# Antibody Fv variants against the system killer suppression protein

The target is the bacterial system killer suppression protein.

Target sequence: MDINFATQKLTKIFNSEKLLRKEYGSENVRIIIRRMMVLRAAPTLEDVSHRPPERRHELKRARKGKFTVDLKQPYRLIFKPNHKPLPKKDDGGIDIKRVTAITILGVEDYH

Starting Fv, with heavy (HC) and light (LC) chains each numbered sequentially: VH: QVQLQHSGGGLEQPGGSLRISCAASGFTFDGNQYSWVRQAPGKGLQWVSTIYILFLPIHYADSVRGRFTVSRDTSKNMVYLQMNSLRVEDTALYYCVKSHDYLDFWGQGTLVTVSS VL: DIQMTQSPATLSVSPGETVTLSCRASQSVEDDVAWYRHKAGQAPMILVSGGYTRASGAPARFSGSGYGTEFTLTITSLQSEDFAVYYCLQDHSHSKTFGQGTKVEVK

The predicted pose of the binder on its target:
Amino acid sequence: MDINFATQKLTKIFNSEKLLRKEYGSENVRIIIRRMMVLRAAPTLEDVSHRPPERRHELKRARKGKFTVDLKQPYRLIFKPNHKPLPKKDDGGIDIKRVTAITILGVEDYH
Amino acid sequence: QVQLQHSGGGLEQPGGSLRISCAASGFTFDGNQYSWVRQAPGKGLQWVSTIYILFLPIHYADSVRGRFTVSRDTSKNMVYLQMNSLRVEDTALYYCVKSHDYLDFWGQGTLVTVSS
Amino acid sequence: DIQMTQSPATLSVSPGETVTLSCRASQSVEDDVAWYRHKAGQAPMILVSGGYTRASGAPARFSGSGYGTEFTLTITSLQSEDFAVYYCLQDHSHSKTFGQGTKVEVK
Repeated sequence: MDINFATQKLTKIFNSEKLLRKEYGSENVRIIIRRMMVLRAAPTLEDVSHRPPERRHELKRARKGKFTVDLKQPYRLIFKPNHKPLPKKDDGGIDIKRVTAITILGVEDYH
Repeated sequence: QVQLQHSGGGLEQPGGSLRISCAASGFTFDGNQYSWVRQAPGKGLQWVSTIYILFLPIHYADSVRGRFTVSRDTSKNMVYLQMNSLRVEDTALYYCVKSHDYLDFWGQGTLVTVSS
Repeated sequence: DIQMTQSPATLSVSPGETVTLSCRASQSVEDDVAWYRHKAGQAPMILVSGGYTRASGAPARFSGSGYGTEFTLTITSLQSEDFAVYYCLQDHSHSKTFGQGTKVEVK
């Protein structure tokens, strides 16, 4: 999928292994790089596994429309579809089969 | 030691196309971006585009979006700027810049002249 | 785009003087500002990054300050190579923007 970043700061950090390591620590860097490579190689968001190790899922309530993949627990990589308009199924949900571009929002701790 | 070698500048007509390039040497994989910056005669510095190395997001100045394309050959440590639909206002000295963060390492530039 | 406005446009000074150059952003750019010296016939040289961090290889006479919208570059004891054009840059947004430049010339 095509990958962009919410801020210039995220763009700089995620595109430098050195800055990723400084920001997130050595173990998370390796996992972040693997997840980013999976996201970039996947043709659509559907092709990103909902099973371990990625465990791709959509967030709920106020955060509906945002997605995560797992990093080292309790951390997750958060992103959203980058389409206008958003591809929708007949039920109004996001059609992940047609999501081909995403925006990385950052790394979050889900406690 | 970082060196950026420019090539491909010259004279072109309005509406024409030109590709300029930059070869990087003395680097390991330690920079996160290449940028193009230009300076028109008697004018200041203007950022043109940036390509990031790891996950390849590309950003363009509005004045060149849709006309210019930046690309990279990682096996040759080359960065390219394909300039299409050239205009007289694209006349400038074009700098290749390799960076860790800000615009750190500058080449000496190549001149692009667009005139009829 | 975020606009960067430099002042003064031109500064006439003697060697050995201390000067302060100003740069103002149209909106907060936090500390995402760098300063450059551009001598005629040469590539620009980075002097300061992150608002205040002197770049590797930049002379100790250069210091930066600022946060948010207002930034300064101070040059103590001007040398002959310091008579040049100076640019500030914001790198806070995806579209990088230079100021219009300040020319420092010999009096």

Nothing here is measured in a lab: every structure and every outcome is a computed prediction.

1. HC G31S/L54R/F55W is predicted to make the starting Fv a stronger binder. In CDR-H2, HC F55 already rests against target F14, M36 and M37, with a backbone hydrogen bond to N15. The larger tryptophan keeps all that, extends to target F5, N15, I33 and R40, and hydrogen bonds to the backbone of F14. HC R54 sits more loosely against target N15 than the leucine does, and position 31 makes no steady contact either way. Better coverage of a mostly hydrophobic patch is the likeliest explanation, though the mutations are not separated. All three go into the current lead.

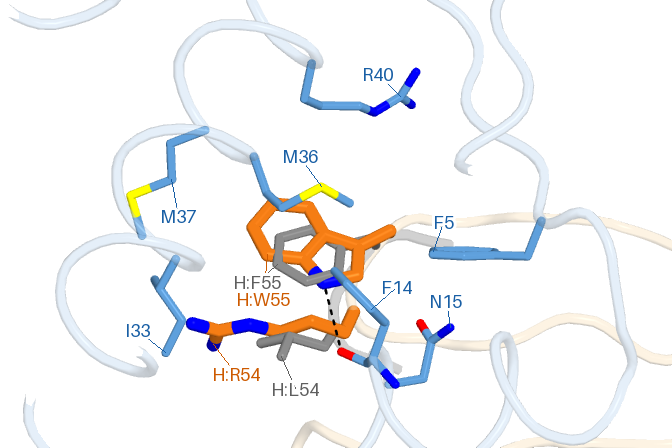
HC F55W and L54R near target F5, F14, N15, M36, M37 and R40, with old side chains in gray, new ones in orange and target residues in blue. In every panel, a dashed line is a polar contact in that particular model; the text follows the consensus of the predictions, so the two can differ.

2. With HC Y52F, modelled binding rises. Removing the hydroxyl costs this CDR-H2 residue its hydrogen bond to target Q8, but the ring stays against T11 and N15 and now meets K12 too. In CDR-H1, HC D30 gains a hydrogen bond to target S16 and HC N32 one to the backbone of K12, while HC H59 loses its bond to target N4. I infer that the fit of the ring matters more here than the hydroxyl. The mutation is kept.

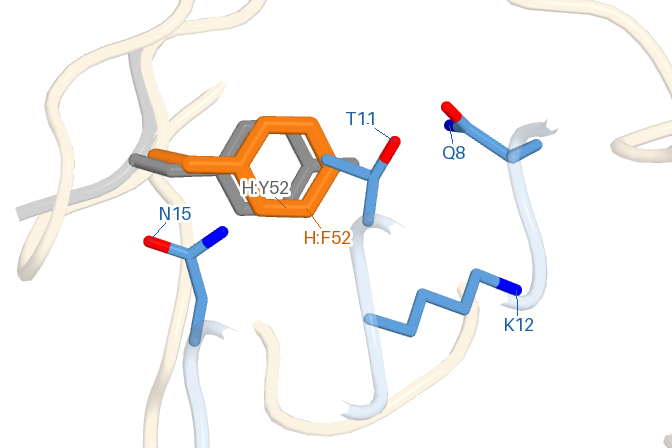
HC Y52F beside target Q8, T11, K12 and N15.

3. HC P57H/LC D91Y is a large predicted setback. In the current lead, HC P57 lies against target N4 and F5, while LC D91 in CDR-L3 hydrogen bonds to target Q8 and forms a salt bridge with K12. The variant cannot be placed reliably on the target, so there are no new contacts to read. Losing the negative charge next to that lysine is a plausible cause, but the histidine could also contribute. Neither mutation is kept.

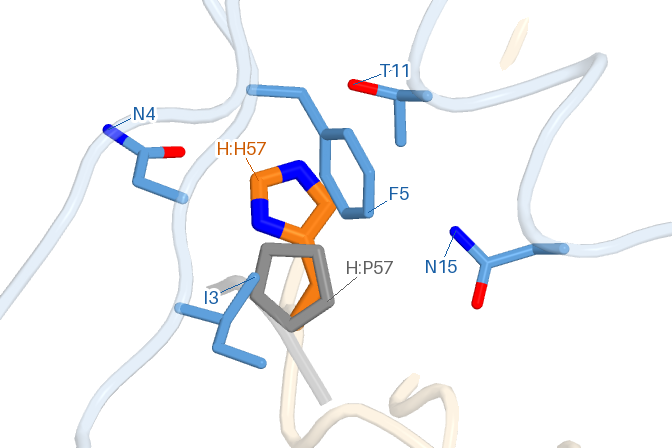
HC P57H with target I3, N4, F5, T11 and N15.

4. HC W55Y/P57L leaves predicted binding about where it is. Tyrosine still covers target F5, F14, N15 and M36, but gives up the tryptophan's reach to M37 and R40 and the hydrogen bonds to F14 and N15. Leucine takes over the proline's contacts with target N4 and F5. The smaller footprint carries no clear cost in this pairing, which the contacts do not really explain. The current lead stays.

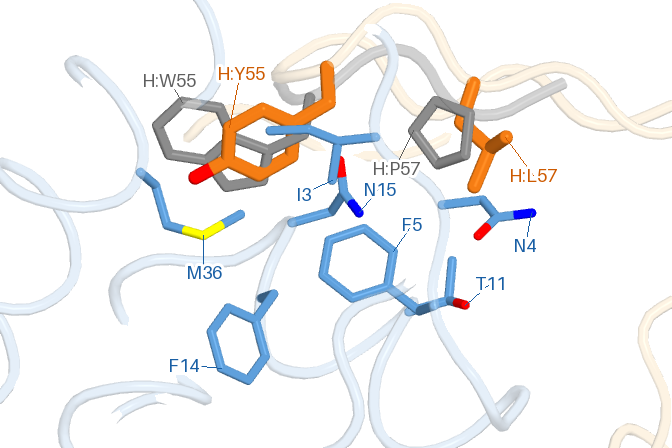
HC W55Y and P57L among target I3, N4, F5, T11, F14, N15 and M36.

5. HC D30G/F52K looks strongly unfavorable to binding in the model, which finds no trustworthy arrangement for the complex. Glycine cannot make the side-chain hydrogen bond from HC D30 to target S16. Lysine replaces the ring lying against target T11, K12 and N15 with a flexible, positively charged chain. Putting that charge beside target K12 is my main suspect, although glycine may also loosen CDR-H1. Both are dropped.

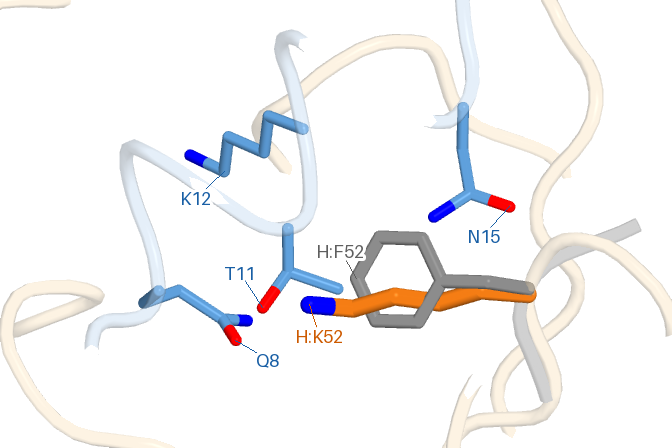
HC F52K, overlaid on the earlier design's pose, with target Q8, T11, K12 and N15.

6. For HC W55T/LC K96H, predicted affinity is much worse, and the binding mode is too uncertain to interpret. Threonine is far too short to span the target surface that HC W55 covers, from F5 and F14 across to M36, M37 and R40. LC K96 only grazes target Q8, so lost hydrophobic burial at HC 55 seems the more likely cause, though it is not isolated. The current lead is unchanged.

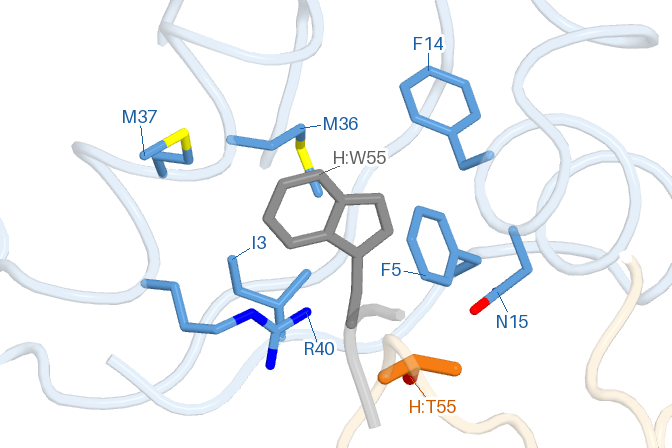
HC W55T facing target I3, F5, F14, N15, M36, M37 and R40.

7. HC D30I/L56N is expected to make the current lead bind more tightly. Isoleucine gives up the aspartate's hydrogen bond to target S16 and only brushes N15, while HC 56 remains at the fringe of target N15 and R40. Elsewhere, HC R54 gains a salt bridge with target E17, but HC N32 loses contacts and framework HC R72 comes close to the like-charged target R40. These mixed changes offer no clear reason for the gain. Both mutations carry forward.

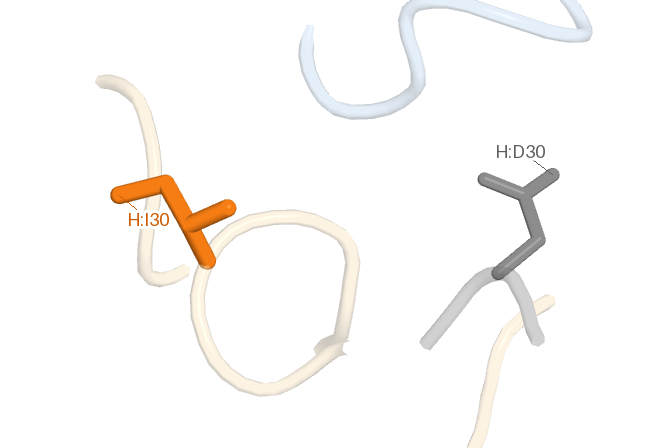
HC D30I, with the old binder overlaid on the new pose and no target residue close enough to draw.

8. With HC Q33A/LC H92Y, computed binding goes up. Neither site does much directly: alanine loses the glutamine's faint contact with target K12, and LC 92 just skims target Q8 before and after. The notable change is in CDR-H3, where HC H100 settles against target K12 and N15 and hydrogen bonds to the K12 backbone. The mutations may act indirectly by letting that loop seat better. The salt bridge from HC R54 to target E17 disappears, so it seems dispensable. This variant becomes the current lead.

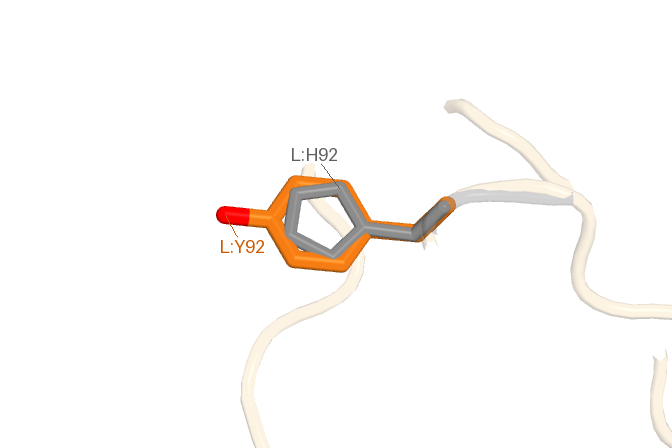
LC H92Y, with no target residue near enough to be shown.

9. HC F52E/N56L amounts to a major setback in the prediction, with no dependable model of the bound state. Glutamate might look like a partner for target K12, but it removes the ring that lies along T11, K12 and N15, and a partly buried carboxylate is costly to strip of water. Leucine at the peripheral HC 56 simply restores a residue that earlier leads tolerate, which points toward HC 52 as the problem. The variant is set aside.

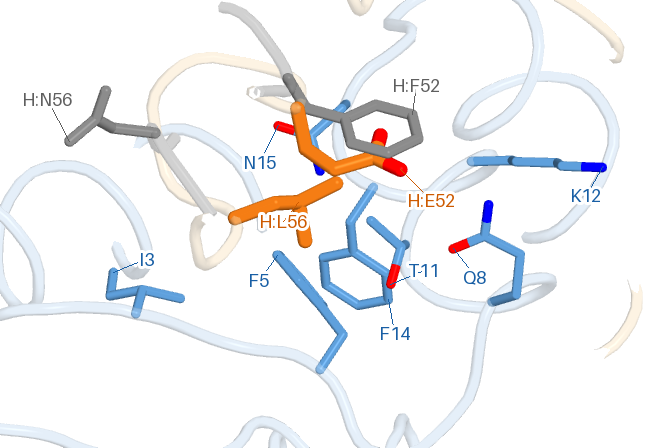
HC F52E and N56L, overlaid on the earlier design's pose, with target I3, F5, Q8, T11, K12, F14 and N15.

10. The consequence of LC D91I/S93T is weaker predicted binding. Isoleucine can make neither the aspartate's hydrogen bond to target Q8 nor its salt bridge with K12, and is left only in glancing contact with Q8. LC H94 also loses its bond to target Q8, and HC F52 its contact with K12. LC 93 is marginal as serine or threonine. Together with variant 3, this suggests that LC 91 is better off acidic, though neither variant changes it alone. The current lead stands.

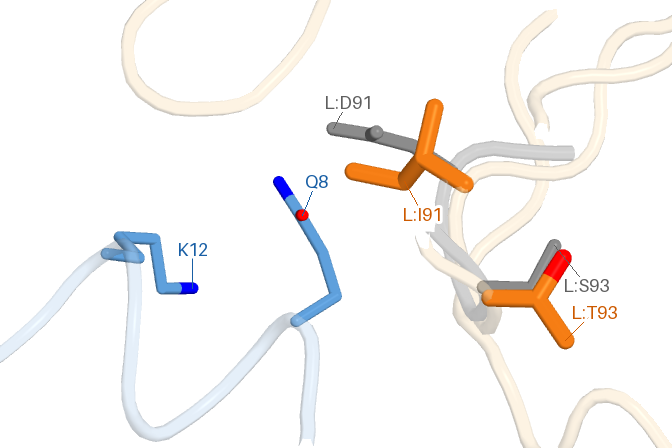
LC D91I and S93T next to target Q8 and K12.

11. HC H100E appears unfavorable to binding in the model. The histidine rests against target K12, N15 and S16 and hydrogen bonds to the K12 backbone. Glutamate engages only S16, where it does form a hydrogen bond, and makes no salt bridge with K12. New polar contacts from HC S31 and R54 to target E17 do not make up the difference. The histidine ring probably covers this stretch of the target better than a carboxylate can, and it stays.

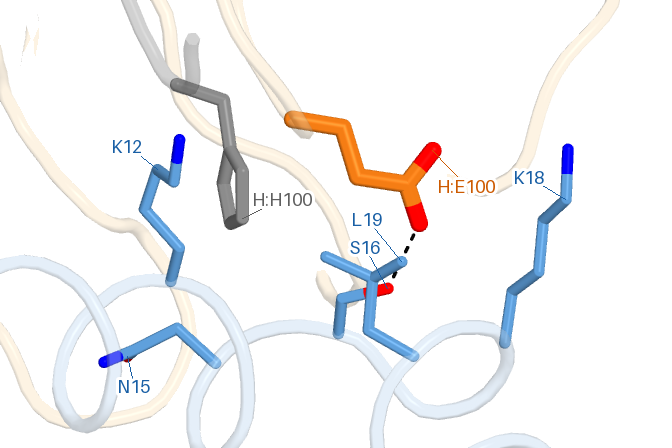
HC H100E alongside target K12, N15, S16, K18 and L19.

12. For HC H59Q/LC H94L, predicted affinity is roughly maintained. Leucine keeps the contact with target T7 but loses the hydrogen bonds that LC H94 makes to Q8 and the backbone of F5. Meanwhile HC 59 goes from a faint touch on target N4 to a hydrogen bond with Q8, and the HC I58 backbone bonds to N4. This looks like compensation, with target Q8 finding a partner on the other chain. With no net gain, neither mutation is adopted.

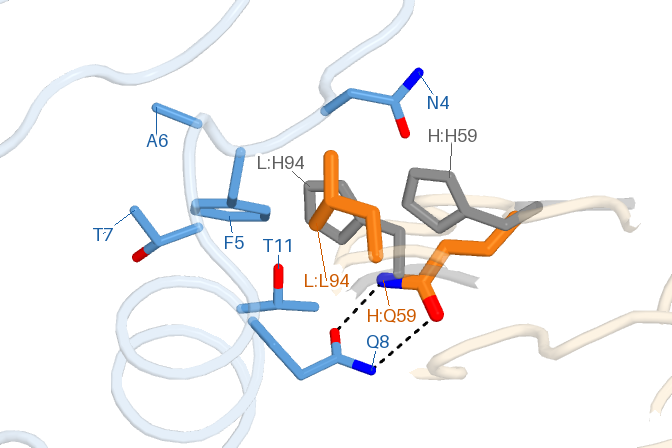
LC H94L and HC H59Q around target N4, F5, A6, T7, Q8 and T11.

13. HC N56T/LC Y92K is predicted to make the current lead a far weaker binder. Threonine actually gains a hydrogen bond to target R40, and lysine grazes target Q8 just as the tyrosine does. However, HC H100 loses the hold on target K12 that appeared in variant 8, when LC Y92 came in. The tyrosine may support CDR-H3, or the added positive charge may be unwelcome near target K12, but the contacts alone do not account for so large a drop. Both mutations are discarded.

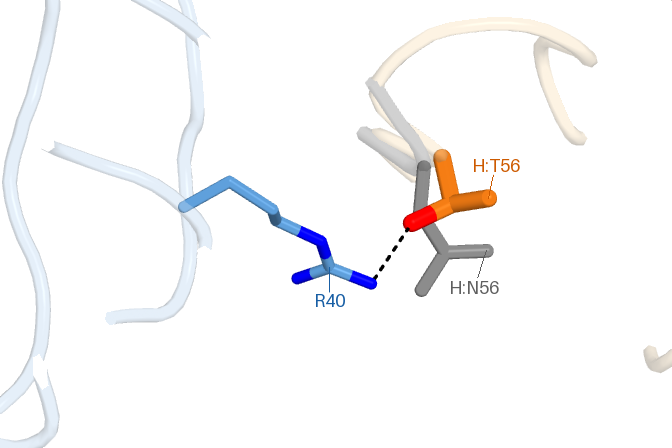
HC N56T near target R40.

14. With HC W55L/Y102D/LC H94F, modelled binding falls sharply. Leucine meets target F5, F14, N15 and M36, but misses M37 and R40 and cannot donate the hydrogen bond to the F14 backbone. LC F94 lies along target A6, T7 and Q8 without the histidine's hydrogen bonds. HC 102 loses its slight contact with target K12, and neighboring HC D101 loses its salt bridge to that lysine. Several anchors weaken at once, so the blame cannot be divided. Nothing carries forward.

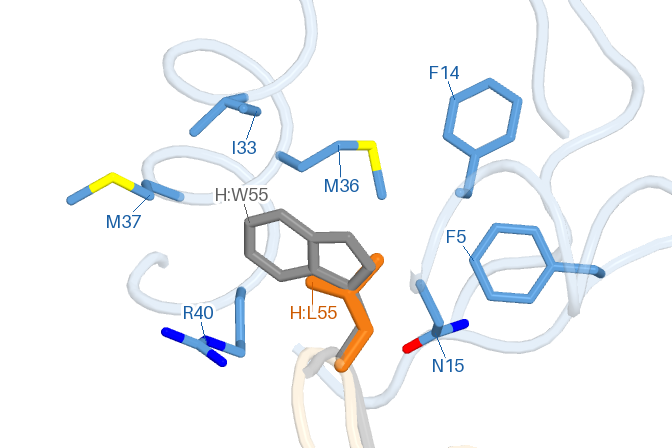
HC W55L with target F5, F14, N15, I33, M36, M37 and R40.

15. HC P57R/H100R comes out as a severe computed setback, and the model cannot settle on a bound position. The proline normally sits against target N4, F5 and N15, and the histidine against K12, N15 and S16. Both become long, positively charged side chains on a target face that already carries K12 and R40. Repulsion and crowding are reasonable guesses for either site. The current lead is retained.

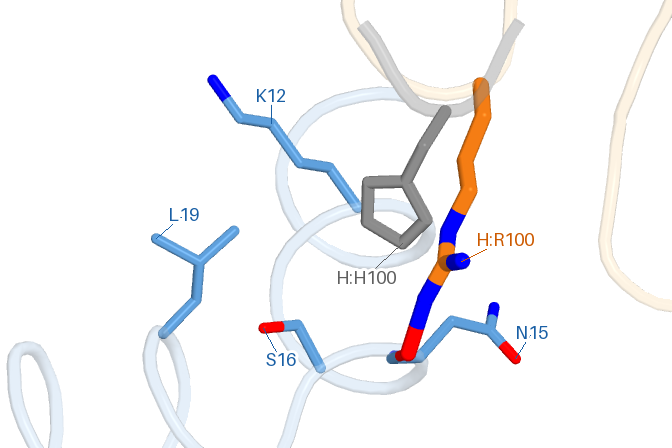
HC H100R beside target K12, N15, S16 and L19.

16. HC W55Y/LC S93T leads to greatly weakened binding in the prediction. Tyrosine contacts target F5, F14 and M36, but again falls short of M37 and R40 and lacks the hydrogen bond to the F14 backbone. LC T93 stays at the edge of target Q8, like the serine. The same tyrosine is neutral in variant 4, alongside HC P57L in an earlier lead, so either its cost depends on context or LC S93T does more harm than its contacts suggest. Neither is kept.

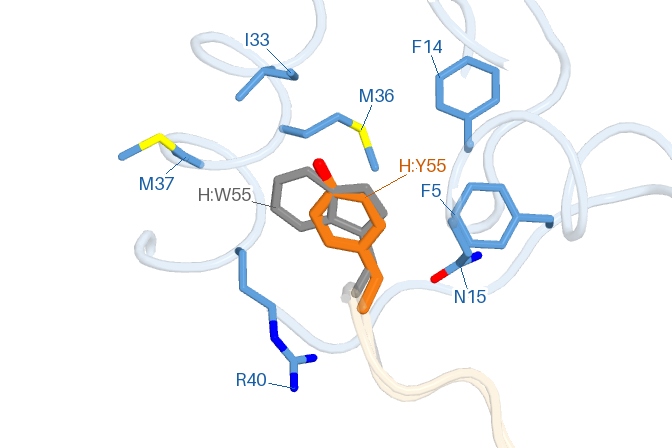
HC W55Y facing target F5, F14, N15, I33, M36, M37 and R40.

17. HC Y34F/LC K96L seems favorable to binding, according to the model. HC 34 has no steady target contact in either form, and LC 96 remains only marginally in touch with target Q8. Around them, the backbones of HC S31 and N32 gain hydrogen bonds to target N15 and HC F52 gains contact with Q8, while HC W55 and P57 let go of N15. Removing a hydroxyl and a charge may let the loops settle differently, though neither mutation can be credited alone. Both join the current lead.

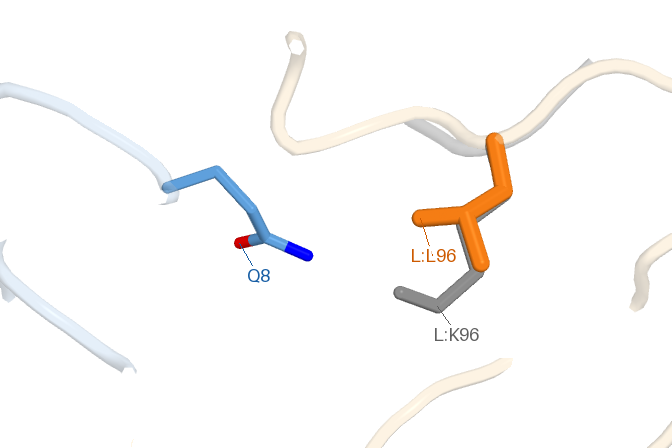
LC K96L near target Q8.

18. For HC F52M, predicted affinity is far lower. Methionine keeps the contacts with target T11 and N15 but loses those with Q8 and K12. The neighbors suffer too, as HC I53 and R54 lose hydrogen bonds to target N15, and a regained salt bridge from HC R54 to target E17 does not rescue the variant. Since this is a single mutation, it is good evidence that hydrophobicity alone is insufficient here. A flat, rigid ring probably both fills the site and steadies CDR-H2. The phenylalanine stays.

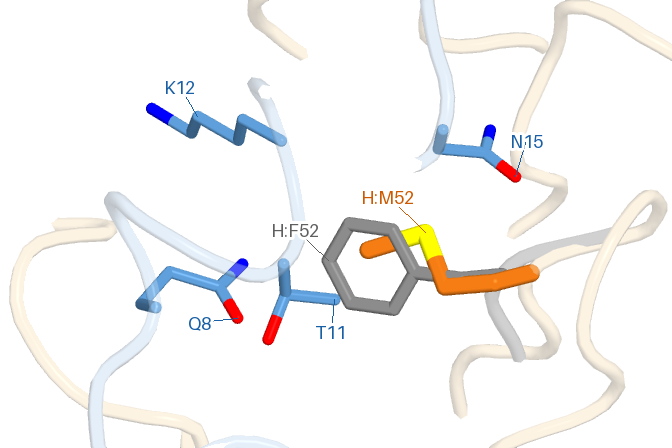
HC F52M with target Q8, T11, K12 and N15.

The best design overall is variant 17, which carries HC D30I/G31S/Q33A/Y34F/Y52F/L54R/F55W/L56N and LC H92Y/K96L. It is predicted to bind far better than the starting Fv, and its interface is modelled with confidence.

Final sequence: VH: QVQLQHSGGGLEQPGGSLRISCAASGFTFISNAFSWVRQAPGKGLQWVSTIFIRWNPIHYADSVRGRFTVSRDTSKNMVYLQMNSLRVEDTALYYCVKSHDYLDFWGQGTLVTVSS VL: DIQMTQSPATLSVSPGETVTLSCRASQSVEDDVAWYRHKAGQAPMILVSGGYTRASGAPARFSGSGYGTEFTLTITSLQSEDFAVYYCLQDYSHSLTFGQGTKVEVK

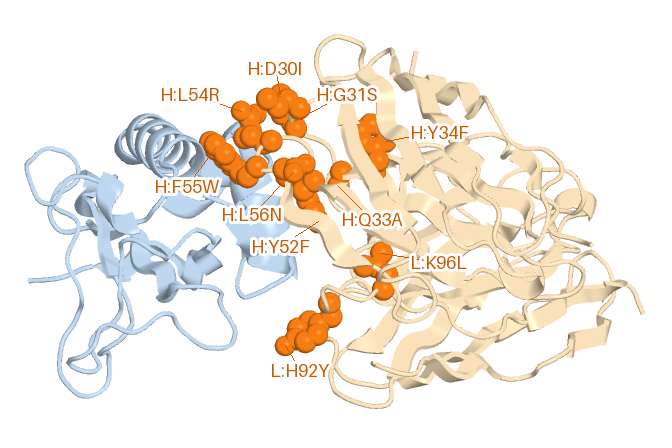
The whole final complex, with the target in pale blue, the binder in pale orange and side chains that differ from the start as orange spheres.

For this target, the predictions favor two aromatic anchors in CDR-H2. HC 52 does best as phenylalanine, lying along target Q8, T11, K12 and N15. HC 55 does best as tryptophan, spanning target F5, F14, M36, M37 and R40 and hydrogen bonding to the F14 backbone. Beside them, HC P57 covers target N4, F5 and T11, and leucine is tolerated there in one pairing.

The favored polar contacts are acidic side chains at LC 91 and HC 101 for target K12, and hydrogen bond partners for target Q8, supplied by LC D91 and H94. Target N15 is held largely by the backbones of HC 31, 32, 53 and 54, while histidine at HC 100 ends up against target S16 and L19. Several predicted gains come from positions with little direct contact, so residues that may support the loops also deserve attention.

The predictions argue against charged or flexible replacements at HC 52, smaller side chains at HC 55, losing the acid at LC 91 and replacing the histidine at HC 100. Added positive charge near target K12 also fares badly, although it is only tested alongside other mutations. An extra salt bridge to target E17 or hydrogen bond to R40 does not by itself bring better predicted binding.